Q: What surface does this nanobody cover on its target, a bacterial DUF3717 domain-containing protein? Both chains are numbered sequentially, without an antibody scheme.

Target: MAATITREQITAALERCCNANPASGPGHKLHPDASRMADLFGVMLRHGRHAVELAAVEPDIQEAINRWAAD

Starting binder: QVQLQESGGGLVQTGGSLRLSCKASGRTFNVNYMAWSRQAPGKQREFVASIISDDDQSYYSGSVKGRFTVSRDNAKETVYLQMNDLKPEDSAVYYCAAWLVVDDDGSSDQRVYWGRGTQVTVSS

Predicted complex (target, then binder):
Amino acid sequence: MAATITREQITAALERCCNANPASGPGHKLHPDASRMADLFGVMLRHGRHAVELAAVEPDIQEAINRWAAD
Amino acid sequence: QVQLQESGGGLVQTGGSLRLSCKASGRTFNVNYMAWSRQAPGKQREFVASIISDDDQSYYSGSVKGRFTVSRDNAKETVYLQMNDLKPEDSAVYYCAAWLVVDDDGSSDQRVYWGRGTQVTVSS
């Protein structure tokens, strides 16, 4: 797909996952795919990055993004 | 624990406006992302709008873009959803969400908190 992933793309995937799988337990824990994507999102926020190279992203995070990406 | 309180819902006629509020309280210092979602009867919950705390960048679903505006107050405790040109298909329970997604050391123990929702009903 794209050579980079933007903050907009990752937030869209996160929102799809979270709306399909609303957290409701006492821990308020994210779905495992959402947690993987949130890890990347958090790093991007901490370092002020609006995009990252997709190939540099951990494979399990790439897989989570692909599962929840819009067609 | 983060607690969210939505308010501002109600009955309005087509073409009208409402302003929803979502006040966050509790241990909110790691909340970097707040969003609005909605659920109409018999439908899946869907994303509406969101705002990121570091630069107030906002995102909108296609169905509301140009009509709805998300914003934050100066204290970052309250997020608003200004809804203009309301249509019957906007009728739903509107939920506020707050995400704890940024950690100092990259922990993967992120959480999401949902409010109880506020009903918006748009009559024809």

A: It covers a mostly helical face and adjoining loops. Target Leu14, Cys18, Leu30, Ala38, Phe41 and Leu45 offer nonpolar surface, while its Arg7, Glu15, Asp39 and Arg46 supply charges. All structures and outcomes here are computed predictions, untested by experiment.

Q: For the first round, label the binder's Asn32Leu variant as a gain, a loss or neutral for binding.

A: A predicted loss. Asn32 in CDR1 rests against target Leu45. Leucine might seem a natural partner there, but the variant has no reliable pose to explain the loss. The starting design remains the parent, the best so far.

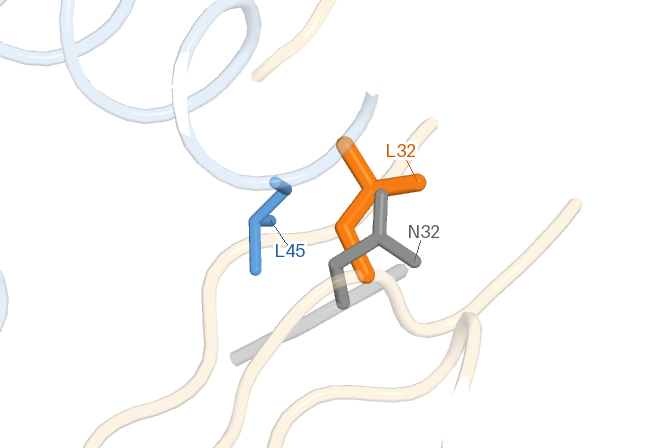
Asn32Leu is shown with the old side chain gray, the new one orange and target Leu45 blue. The close-ups each come from a single predicted structure, whose polar contacts are dashed; only those that persist from model to model count as bonds in the text.

Q: Up, down or flat: binding after Trp99Val + Gln110Lys + Arg111Asp?

A: Far down, as modelled. In the parent's CDR3, Trp99 covers target Leu14 and Cys18, Gln110 hydrogen-bonds to target Ser35 and Asp39, and Arg111 engages target Gly27 and His28. The variant cannot be placed confidently, and the three effects cannot be separated.

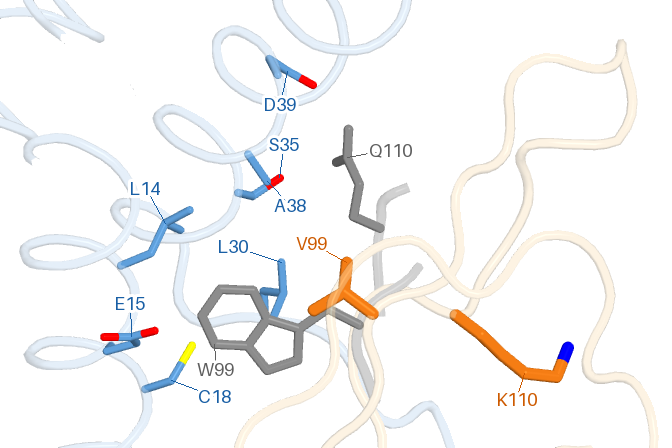
Gln110Lys and Trp99Val are overlaid on the parent's pose near target Leu14, Cys18, Ser35 and Asp39.

Q: Say whether Asp54Val + Gln57Glu + Arg111Tyr + Val112Arg raises binding.

A: It does, by a large predicted margin, making this the parent. In CDR2, Val54 gives up a salt bridge to target Arg7, but Glu57 forms one and hydrogen-bonds to target His50, both barely reached by glutamine. In CDR3, Tyr111 loses a hydrogen bond but lies along target Gly27, His28 and Lys29. Arg112 keeps valine's contacts with target His28 and Leu30, adding packing on target Cys18 and a salt bridge to target Glu15. Its long stem and charged tip plausibly suit that mixed surface, though no mutation earns sole credit.

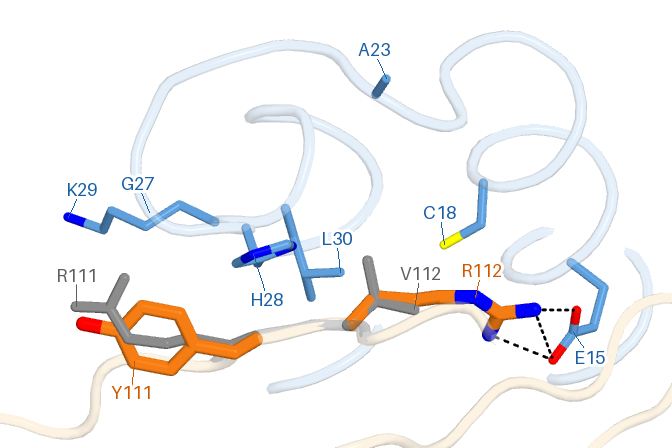
Val112Arg and Arg111Tyr appear with target Glu15, Cys18 and Gly27 through Leu30.

Q: Evaluate Tyr59Trp + Gln110Lys + Arg112His: better binder, worse binder or equivalent?

A: A much worse binder is predicted. Trp59 in CDR2 touches target Arg7, Glu8 and Thr11 as tyrosine does, and Lys110 turns a hydrogen bond with target Asp39 into a salt bridge. The shorter, mostly neutral His112 loses the bridge to target Glu15, which may outweigh that addition.

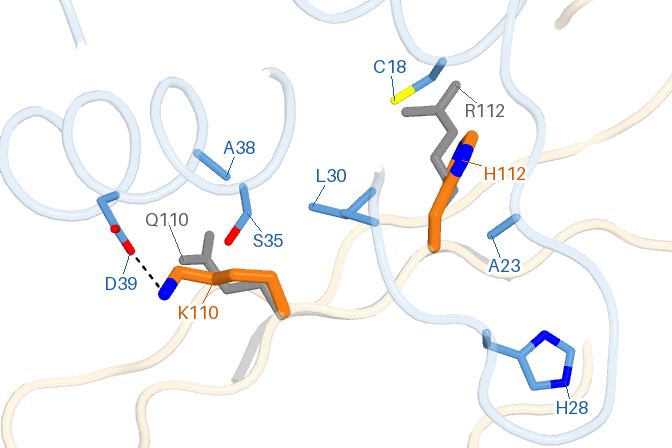
Gln110Lys and Arg112His appear with target Cys18, His28, Leu30 and Asp39.

Q: Does Ala35His + Asp55Tyr + Arg112His + Tyr113Thr reduce affinity for the target?

A: Yes, computed affinity falls sharply. In the parent, Ala35 in CDR1 grazes target Glu15, Tyr113 leans on target His28, and Asp55 and Arg112 pair with target Arg7 and Glu15, respectively. Removing both charges could be costly, but the new contacts are uncertain.

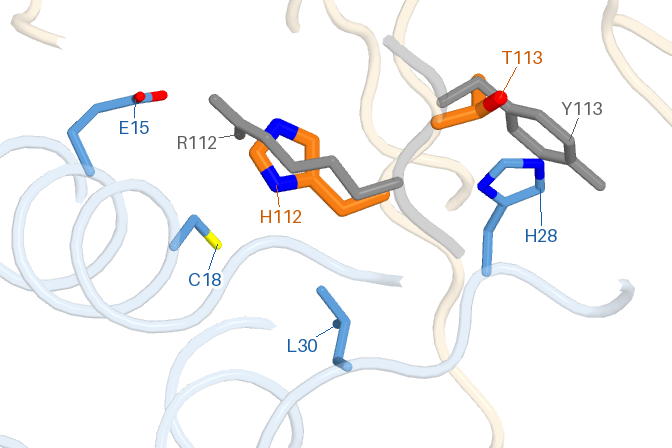
Arg112His and Tyr113Thr appear with target Glu15, Cys18, His28 and Leu30.

Q: Tell me whether Tyr33Lys + Asp55Glu + Gln110Asn + Arg112Met affects binding.

A: It seems to: predicted binding weakens greatly. Glu55 still pairs with target Arg7, and Asn110 hydrogen-bonds to target Ser35 and Asp39. Met112 loses the salt bridge to target Glu15. Lys33 in CDR1 makes one instead, but sacrifices tyrosine's packing on target Thr11 and Phe41. Either loss could matter.

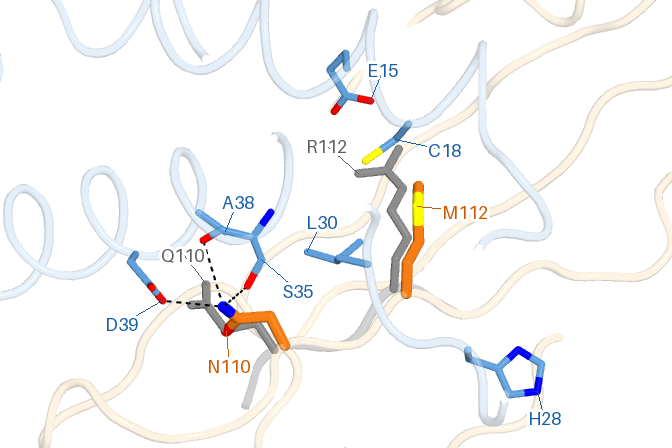
Gln110Asn and Arg112Met appear with target Glu15, Leu30, Ser35 and Asp39.

Q: Is Ile52Val a gain, a loss or neutral for binding?

A: A predicted gain, and it is carried forward. This CDR2 side chain shrinks, keeping contact with target Leu45 while leaving target Phe41. Elsewhere, binder Gln110 adds a hydrogen bond to the backbone of target Ser35. The binder may settle differently, but the contacts offer no clear cause.

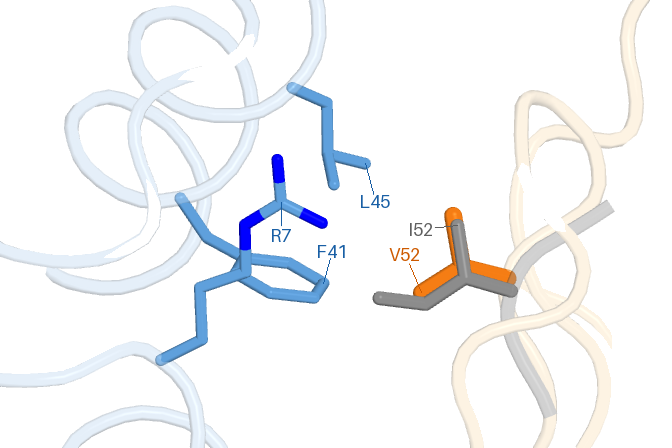
Ile52Val appears with target Arg7, Phe41 and Leu45.

Q: Is binding up, down or flat after Glu57Asp + Tyr59Val + Asp109Glu + Tyr113Leu?

A: Steeply down in the prediction, with no dependable pose. The mutations shorten the acid reaching target Arg7 and His50, lengthen the one paired with target Lys29, and remove rings lying against target Arg7, Glu8, Thr11 and His28. Altered reach and reduced packing are both possible causes.

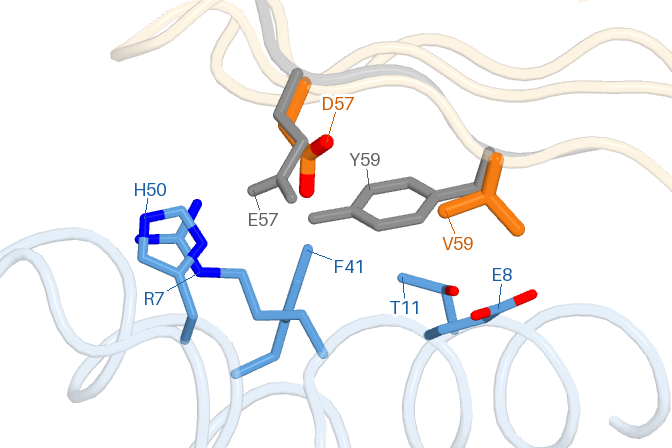
Tyr59Val and Glu57Asp are overlaid on the parent's pose near target Arg7, Glu8, Thr11 and His50.

Q: Say whether Gln110Pro + Tyr111Ser + Arg112Lys raises binding.

A: It doesn't; modelled binding is far lower. Pro110, lacking an amide hydrogen and a polar side chain, loses glutamine's hydrogen bonds to target Leu30, Ser35 and Asp39. Ser111 lets go of the target's Gly27 to Lys29 stretch. Lys112 still pairs with target Glu15 but leaves target His28 and Leu30. Together they appear to loosen CDR3 from that loop.

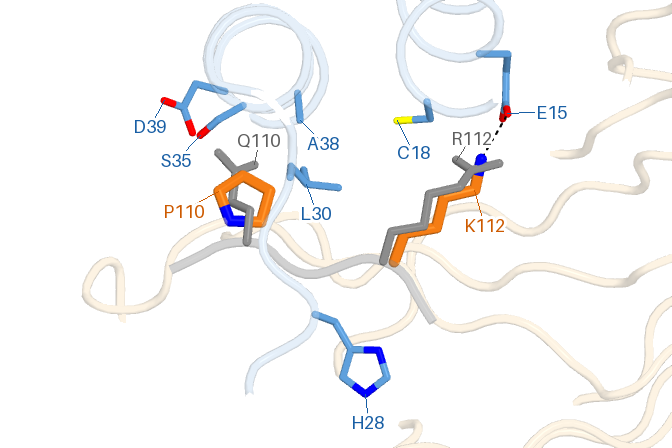
Arg112Lys and Gln110Pro appear with target Glu15, His28, Leu30 and Asp39.

Q: Evaluate Met34Thr + Trp99Leu + Val101Glu: better, worse or equivalent?

A: A better binder, as computed, and the new parent. Leu99 nestles against target Leu14, Leu30 and Ala38, whereas tryptophan meets target Ala38 and Phe41. Glu101 replaces a valine with no steady contact and forms a salt bridge to target Arg46, despite lying near the negative target Asp39. Binder position 34 in CDR1 has no lasting contact either way. Nonpolar fit and charge pairing may both help.

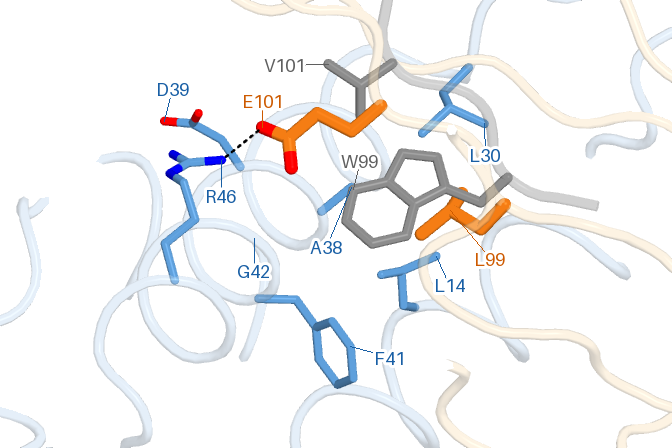
Trp99Leu and Val101Glu appear with target Leu14, Leu30, Ala38, Asp39 and Arg46.

Q: Does Tyr33Arg reduce affinity?

A: Yes, a large drop is expected. Tyr33 packs against target Thr11, Glu15 and Phe41 and hydrogen-bonds to that glutamate. Arginine could in principle pair with the acid, yet no convincing pose emerges, suggesting that charge cannot replace the ring.

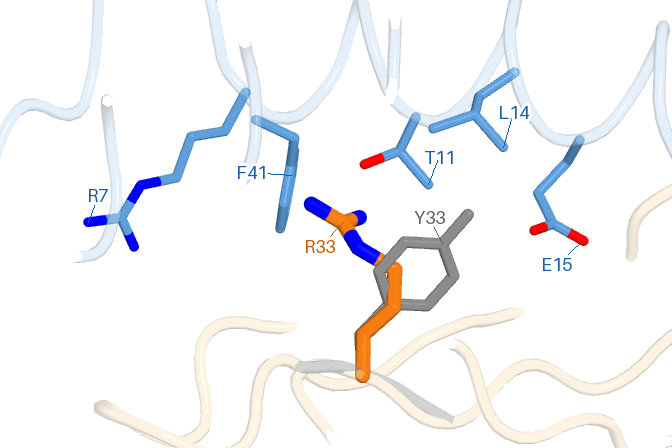
Tyr33Arg is overlaid on the parent's pose near target Thr11, Glu15 and Phe41.

Q: Tell me whether Tyr59Glu + Glu101Trp + Ser108Glu affects binding.

A: It seems to: computed binding weakens severely. Glu59 replaces a ring with an acid near target Glu8, Trp101 cannot keep the salt bridge to target Arg46, and Glu108 replaces a CDR3 serine that only brushes that arginine. Repulsion and lost contacts are plausible, but the pose is unresolved.

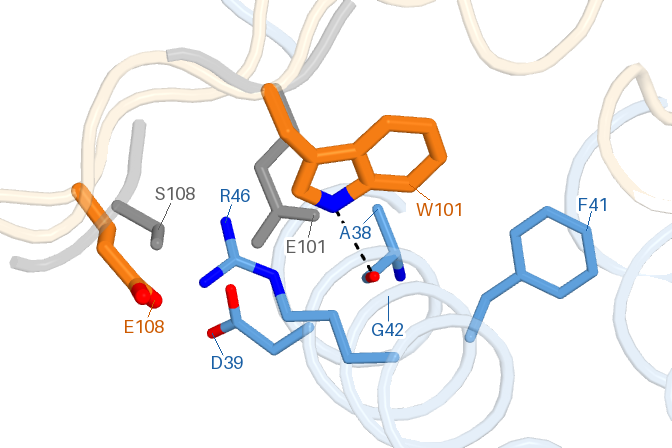
Glu101Trp and Ser108Glu appear with target Asp39, Phe41 and Arg46.

Q: Label Leu99Phe as a gain, a loss or neutral.

A: A loss in predicted binding. Phenylalanine touches target Leu14, Leu30 and Ala38 just as leucine does, so the contacts don't explain it. A branched side chain may fit this patch better than a flat ring.

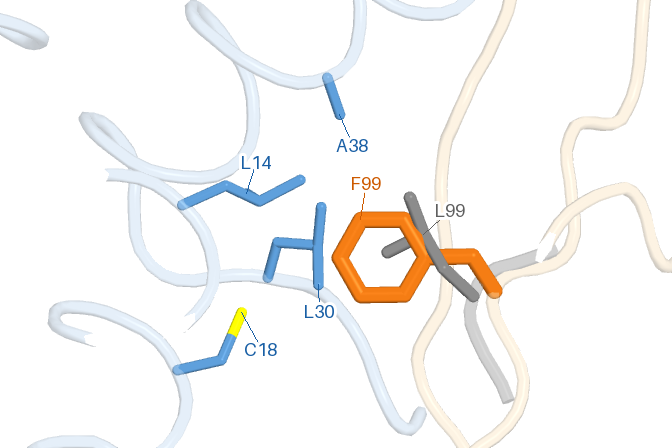
Leu99Phe appears with target Leu14, Cys18, Leu30 and Ala38.

Q: Up, down or flat after Leu99Thr + Tyr111Phe + Arg112Lys + Tyr113Trp?

A: Modelled binding is far down. Thr99 brings a smaller, polar group to leucine's nonpolar patch, while the other mutations alter the stretch lying along target His28, Lys29 and Leu30. No trustworthy pose results, and this round cannot single out a cause.

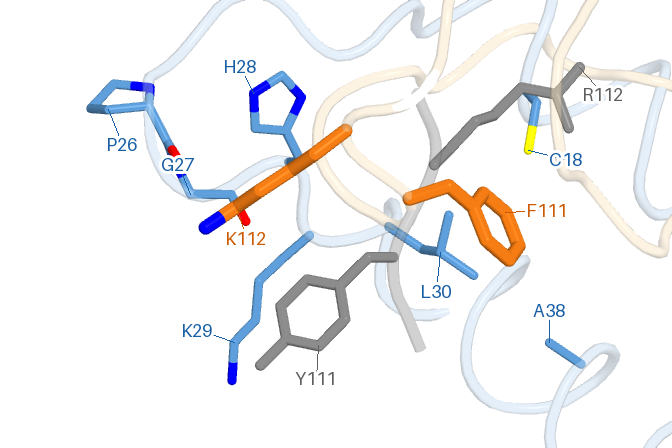
Arg112Lys and Tyr111Phe are overlaid on the parent's pose near target Cys18, His28, Lys29 and Leu30.

Q: Say whether Gln110Phe raises binding.

A: It doesn't; predicted binding is about flat, so the parent stays. Phe110 loses the hydrogen bond to target Ser35 but keeps packing on target Leu30 and Ala38. It adds a backbone hydrogen bond with that leucine and contact with target Asp39, which may compensate.

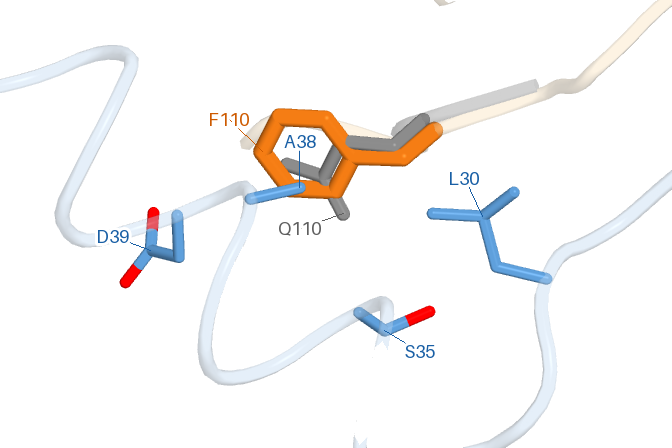
Gln110Phe appears with target Leu30, Ser35, Ala38 and Asp39.

Q: Evaluate Arg112Leu: better, worse or equivalent?

A: A far worse binder, by prediction. Leucine retains contact with target Cys18 and a backbone hydrogen bond with target His28, but loses the salt bridge to target Glu15 and packing on target Leu30. As with histidine and methionine, the missing charge is a likely cause.

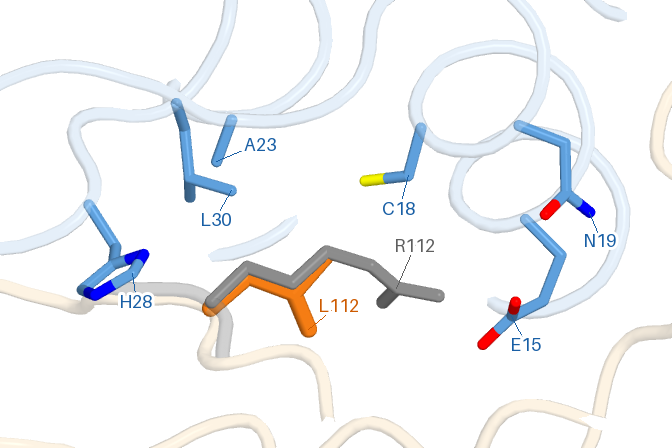
Arg112Leu appears with target Glu15, Cys18, His28 and Leu30.

Q: Does Arg112Lys reduce affinity?

A: No, expected affinity is about unchanged, and the parent keeps arginine. Lysine also loses contact with target Leu30, but preserves the salt bridge to target Glu15. That points to charge as the key feature, and suggests the earlier lysine variants suffer from their accompanying mutations or the combination.

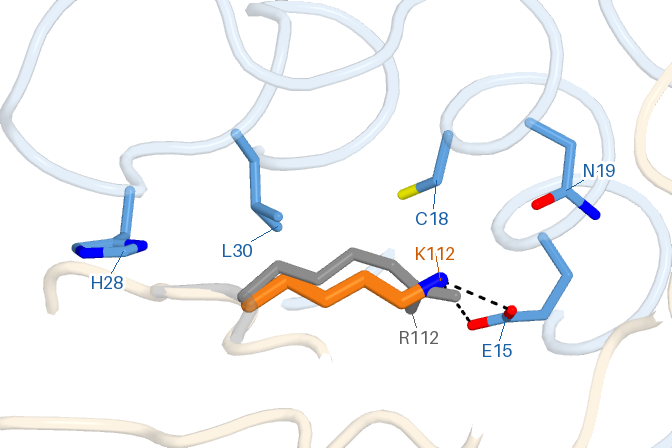
Arg112Lys appears with target Glu15, Cys18, His28 and Leu30.

Q: Which design comes out best overall?

A: The one carrying Met34Thr + Ile52Val + Asp54Val + Gln57Glu + Trp99Leu + Val101Glu + Arg111Tyr + Val112Arg. It is predicted to bind far better than the start, with a confidently modelled interface.

Final binder: QVQLQESGGGLVQTGGSLRLSCKASGRTFNVNYTAWSRQAPGKQREFVASIVSVDDESYYSGSVKGRFTVSRDNAKETVYLQMNDLKPEDSAVYYCAALLEVDDDGSSDQYRYWGRGTQVTVSS

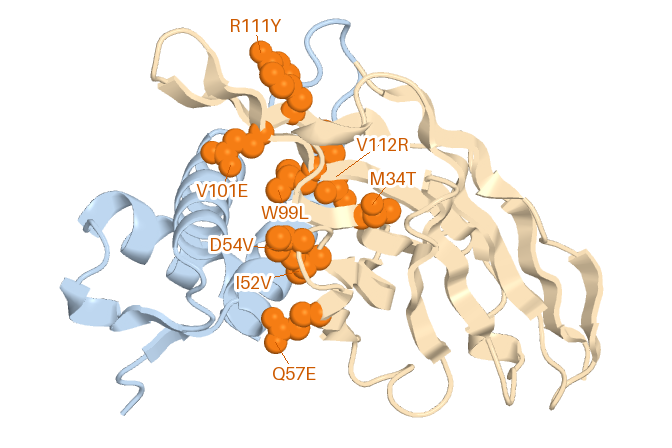
The final complex shows the target pale blue, the binder pale orange and side chains differing from the start as orange spheres.

Q: What does this target want from a binder?

A: The predictions most clearly favor arginine or lysine at binder position 112 to meet target Glu15, and Tyr33 against target Thr11, Glu15 and Phe41. They prefer leucine to phenylalanine at binder position 99, and valine to isoleucine at 52. Position 110 accepts glutamine or phenylalanine.

Less directly, combined mutations support acids at binder positions 55 and 57 for target Arg7 and at 101 for target Arg46. They also support Tyr59 on the target's helix, with Tyr111 and Tyr113 along its His28 loop. The predictions argue against an uncharged residue at binder position 112, a positive one at 33, leucine at 32, and combinations that disrupt CDR3's backbone pairing with that loop.